The starting design is a 71-residue minibinder that rests two helices and a loop on a largely helical face of its target, a YbaB/EbfC family nucleoid-associated protein from Glycomyces.

Target sequence: MDQDPTADMQRKAGEIQRLAAEAEGEAVSEDGAVRVVTGAGGNVKVLDLRMNAFTMSGVELGEAIVETIRAAEHRVQADLSAEMSRIMGLPFDDDAFSGGMPRIDPDTEV

Starting design: SPLLSPEGMERLRRRRLRELLLRWIEKFLGEDDDVQVPGVEIIWNADALLSKEQKRRYKRDISAAITRPNQ

Structure prediction before any mutation:
């Protein structure tokens, strides 16, 4: 009996919805002074200015904040995009195939 | 999407980010604690570490840096 494509797609869509709702991207500035976590919609969840942040000038700190937020946004979008591609496109089970059958199933529907 | 170029979409995202950051800075570095921070998050708590004058100075400088136009 084949896998039901409708039920499989509903399961994948639910998993993607949960991933998107829970996805976070984190970035930290080089000196550790600024830590940012964003969600998949680009909403900032954490802006953590640590103690050493206030040894910078305000201009330097402002630039570090903007750059760190962009890095976190880029990270969450890249990670979510990779996870959605894994769920929808390729079999995830590389470890099971490492000794046997490393392939992409060309019959898998997107 | 297909109606916006990649540069246009980046400008929109940056504008939204600047508006959010300005509200956060007013809430945590400003003299008015009445400013609401949109969305859920948090979270800075260095308030006790800075004098009022330091907060004004950092607020001014950070706000200028994050509102600077992309040139």

The binder's first helix lays Leu17 and Leu21 against target Ile69, while its loop gathers around target Phe54. Its second helix crosses target Gly58 and Gly62. All structures and outcomes here come from computation, not from experiment. Each trial modifies the incumbent, the best design so far.

## Trial 1

What does W44T do in the binder's loop?

Result: The variant is about level by the score and is not kept. Trp44 lies against target Leu49 and Phe54, which the small threonine only grazes. Binder Leu49 now reaches target Phe54, which may compensate.

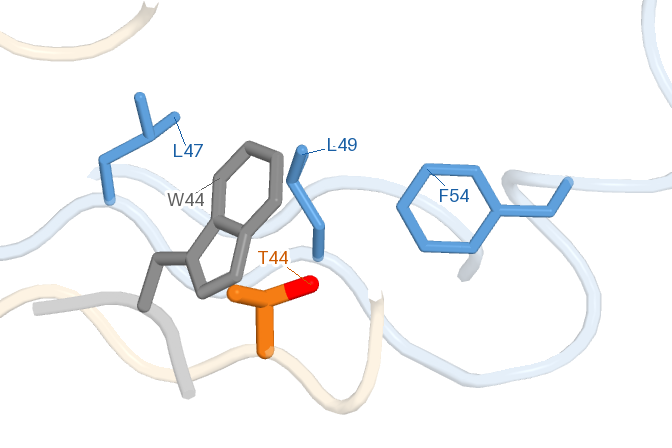
W44T, with the old side chain gray, the new one orange, and target Leu47, Leu49 and Phe54 blue. The close-ups each come from a single predicted structure, whose polar contacts are dashed; the text goes by what most predictions agree on, which may be fewer bonds.

## Trial 2

How does Y58R/R68K fare in the second helix?

Result: It is less likely to bind, by the model, and is dropped. Binder Tyr58 nestles against target Phe54, Gly58 and Leu61 and hydrogen-bonds to the backbone of Phe54 and Met56. Binder Arg68 forms a salt bridge with target Glu63. The variant cannot be placed reliably. Arginine may suit the tyrosine's nonpolar niche poorly, but either substitution could be responsible.

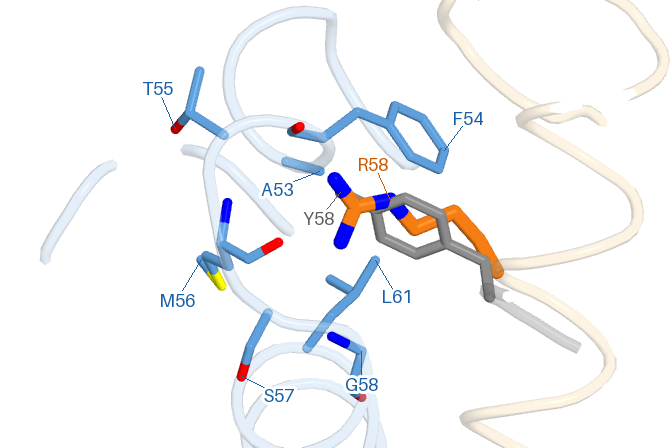
Y58R laid onto the earlier pose, near target Phe54, Met56, Gly58 and Leu61.

## Trial 3

What follows from I42V/Y58L?

Result: The pair is inferior by the score, so the incumbent stays. Ile42, in the binder's strand, only brushes target Leu47, and the variant has no dependable pose. Leucine lacks the ring and hydroxyl of Tyr58, a plausible cause, though it is not tested alone.

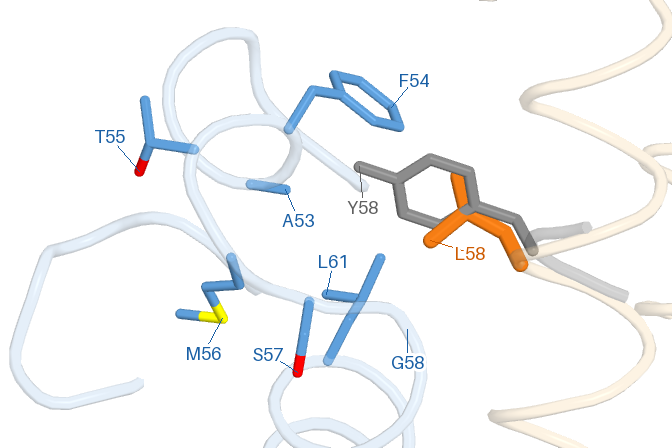
Y58L beside target Phe54, Met56, Gly58 and Leu61.

## Trial 4

What happens when L21S puts a polar residue in the first helix?

Result: The design is about as likely to bind, by the model, and Leu21 stays. Leucine covers target Ile65 and Ile69. With serine the pose shifts, and it meets target Asn43 and Val44, hydrogen-bonding to the latter's backbone. A new salt bridge from binder Arg18 to target Glu73 may help offset the lost hydrophobic contact.

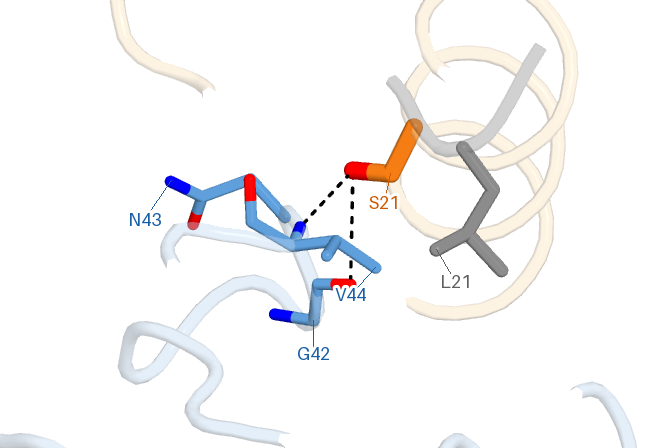
L21S near target Asn43 and Val44, with the old binder laid onto the new pose.

## Trial 5

How does L21I/I43K compare?

Result: It roughly ties by the score and is not adopted. Isoleucine preserves leucine's contacts with target Ile65 and Ile69. Binder Ile43 skims target Val46 and Leu47, whereas lysine lies along Val46 and Asp48 and forms a backbone hydrogen bond with Leu47. The added contact brings no evident advantage.

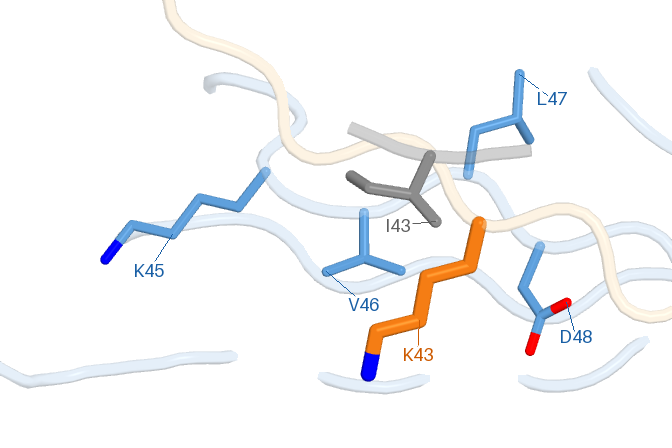
I43K alongside target Val46, Leu47 and Asp48.

## Trial 6

What is the effect of N70L, near the binder's C terminus?

Result: The design is far more likely to bind, by the model, and becomes the incumbent. Asparagine has only glancing contact with target Arg70, as does leucine with target Val66. Elsewhere, binder Arg13 gains a salt bridge to target Glu73, binder Ala65 meets target Val59, and binder Arg14 no longer sits near the like-charged target Arg70. These wider adjustments may matter more than leucine's own contact.

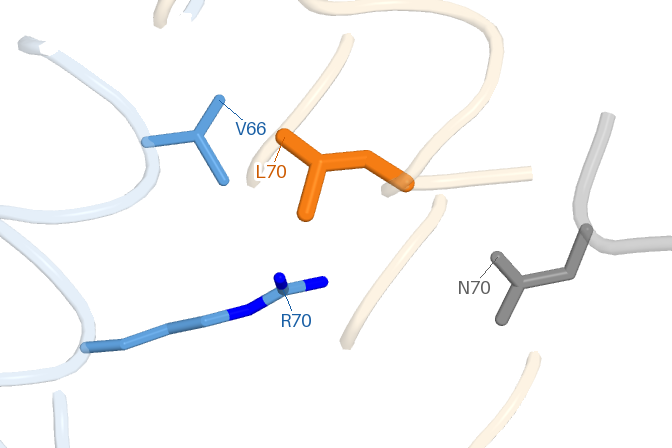
N70L near target Val66 and Arg70, with the old binder laid onto the new pose.

## Trial 7

What does a different ring, Y58H, do?

Result: It is far inferior by the score, and Tyr58 remains. No trustworthy pose emerges. Histidine is shorter and more polar, so it probably cannot both fill the niche and reach the backbone of target Phe54 and Met56 as tyrosine does.

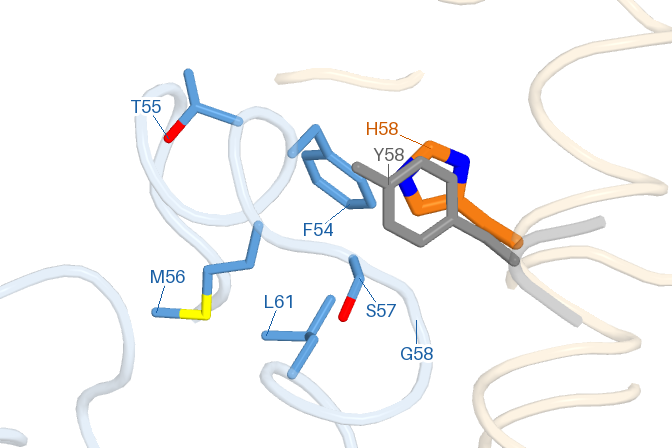
Y58H among target Phe54, Met56, Gly58 and Leu61.

## Trial 8

How does the first helix take W24I?

Result: The variant is superior by the score and is carried forward. Both tryptophan and isoleucine rest on target Leu47. A compact aliphatic side chain may fit this strand more easily, but the contacts do not explain the gain.

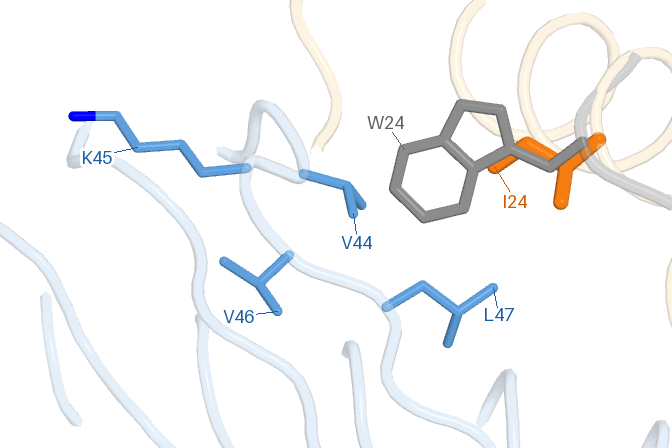
W24I facing target Val44 through Leu47.

## Trial 9

What comes of W44Y?

Result: By the model, this design is far less likely to bind, and it is discarded. Trp44 contacts target Leu49 and Phe54, while tyrosine just grazes Leu49. Binder Ile24 also loses target Leu47, and binder Ile66 and Pro69 lose target Val66. Since threonine was tolerated here earlier, these distant losses seem a likelier cause than reduced size.

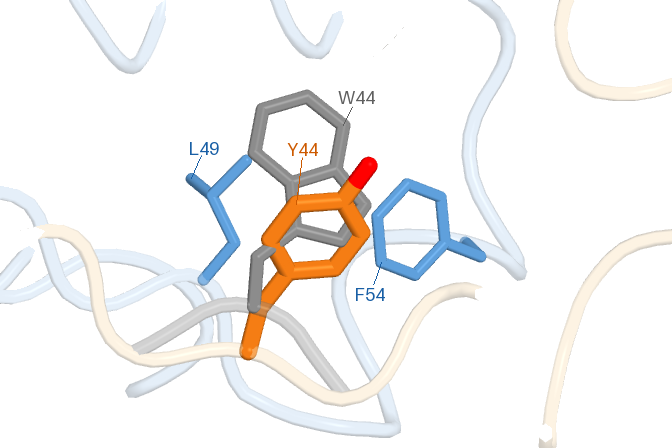
W44Y next to target Leu49 and Phe54.

## Trial 10

What does L20P do to the first helix?

Result: It is inferior by the score, and Leu20 is retained. Leucine sits against target Val44, but proline makes no lasting contact. Other binder residues gain contacts along the target's strand, while the second helix loses some with target Val59 and Val66. Proline lacks a backbone NH and may distort the first helix.

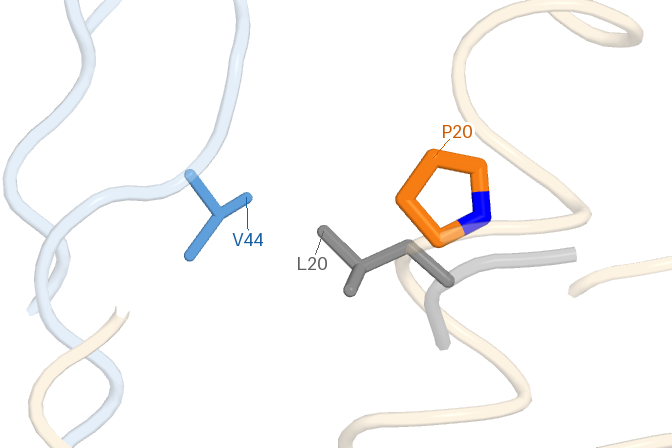
L20P beside target Val44.

## Trial 11

How does N45V fare in the loop?

Result: The variant is less likely to bind, by the model, and is set aside. Asparagine touches target Met51, whereas valine touches target Arg50, and binder Pro69 loses its backbone hydrogen bond to target Arg70. The branched valine may favor a different loop shape.

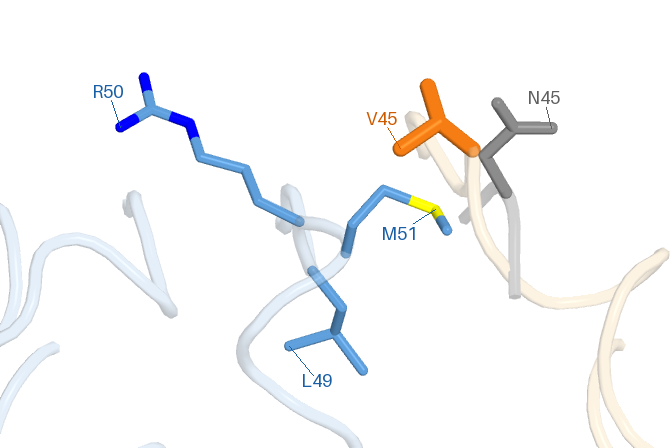
N45V near target Leu49, Arg50 and Met51.

## Trial 12

What about two loop substitutions, W44V/L50Y?

Result: Together they are far inferior by the score, leaving the incumbent in place. Binder Trp44 and Leu50 both press against target Phe54, and the variant has no reliable placement. Tyrosine might crowd that spot, but the two effects cannot be separated.

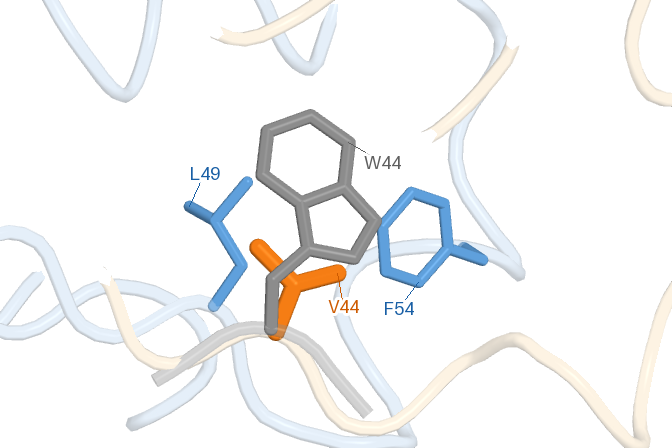
W44V with target Leu49 and Phe54.

## Trial 13

What does P69A change in the second helix?

Result: The design is more likely to bind, by the model, and takes over as incumbent. Alanine keeps proline's contact with target Val66 and its backbone hydrogen bond to target Arg70. With those unchanged, the gain may reflect alanine's stronger preference for a helix.

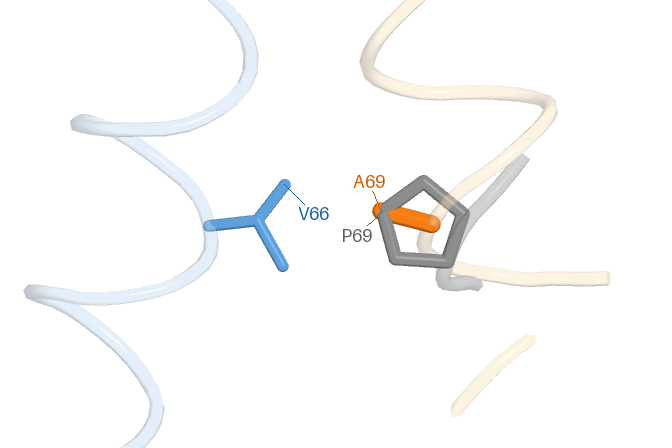
P69A by target Val66, with the old binder laid onto the new pose.

## Trial 14

Does L29F make a difference?

Result: It is essentially even by the score and is not kept. Leu29 has no consistent target contact, while phenylalanine reaches target Phe54. Binder Val40 and Tyr58 also pick up target Val44 and Leu61, respectively. Target Phe54 may already be well enough covered.

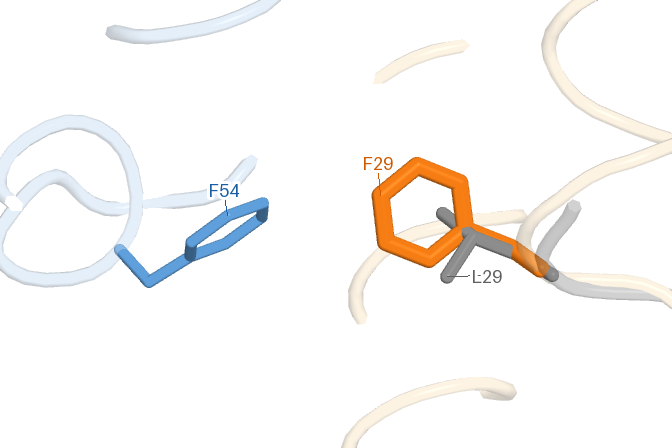
L29F near target Phe54.

## Trial 15

How does F28I/W44T turn out?

Result: The pair is superior by the score, and both substitutions are kept. Phe28 has no steady partner on the target, and isoleucine lightly touches target Leu49. Threonine loosens tryptophan's contacts with target Leu49 and Phe54. Binder Val40 and Tyr58 gain target Val44 and Leu61, while binder Ile24 and Ala46 lose target Leu47 and Met51. This exchange offers no clear explanation, and W44T was neutral in a different background, so neither substitution earns sole credit.

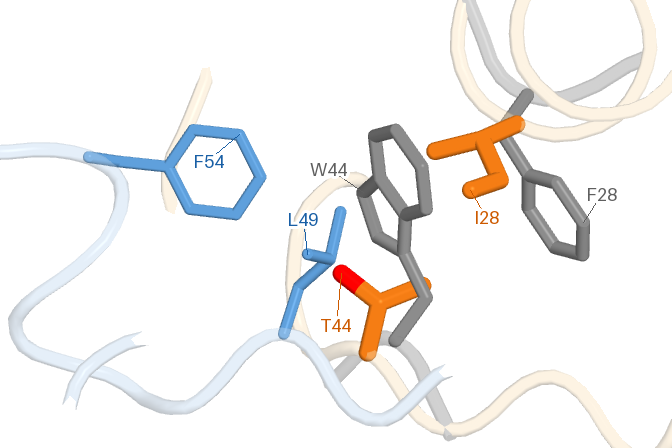
F28I and W44T around target Leu49 and Phe54.

## Trial 16

What do two tryptophans, V40W/E41W, bring?

Result: The variant is less likely to bind, by the model, and the incumbent stands. Binder position 40 still meets target Val44. Position 41 keeps its backbone hydrogen bonds with target Lys45 and Leu47 and adds contact with Val46. Binder Leu20, however, loses target Val44, perhaps displaced by the added bulk.

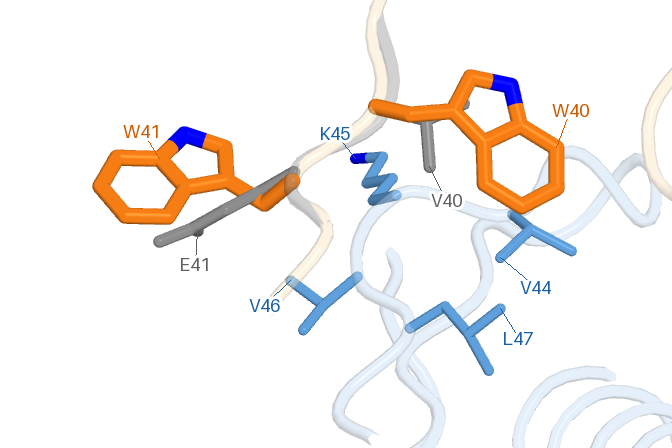
V40W and E41W along target Val44 through Leu47.

## The best design and what the target favors

The best design carries W24I/F28I/W44T/P69A/N70L. By the model, it is far more likely to bind than the start, and its interface is predicted with confidence.

Final sequence: SPLLSPEGMERLRRRRLRELLLRIIEKILGEDDDVQVPGVEIITNADALLSKEQKRRYKRDISAAITRALQ

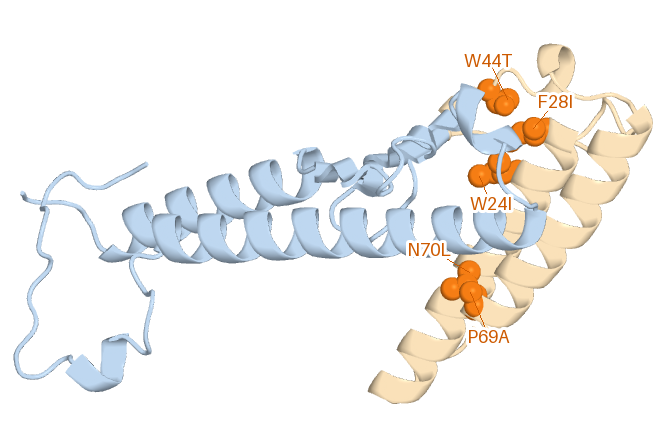
The final complex, with the target pale blue, the binder pale orange and side chains that differ from the start as orange spheres.

The predictions favor tyrosine at binder position 58, with its ring against target Phe54, Gly58 and Leu61 and hydrogen bonds to the nearby backbone. Every variant replacing it ranks lower. Nonpolar binder residues complete this patch: Ala46, Leu49 and Leu50 surround target Phe54, while Ile62 and Ala65 lie over the target's helical glycines.

They also favor binder leucines at 17, 20 and 21 against the hydrophobic surface of target Val44, Ile65 and Ile69, although position 21 is tolerant. Binder Glu41 and Ile43 pair with the target's strand through their backbones, and binder Arg13 complements target Glu73. Helix-friendly alanine and leucine at binder 69 and 70 suit target Val66, and smaller side chains serve at binder 24 and, jointly, 28 and 44.

The predictions argue against binder proline at 20, tyrosine at 44 and valine at 45, and against the pairs W44V/L50Y and V40W/E41W. Extra bulk or contact alone does not reliably improve predicted binding.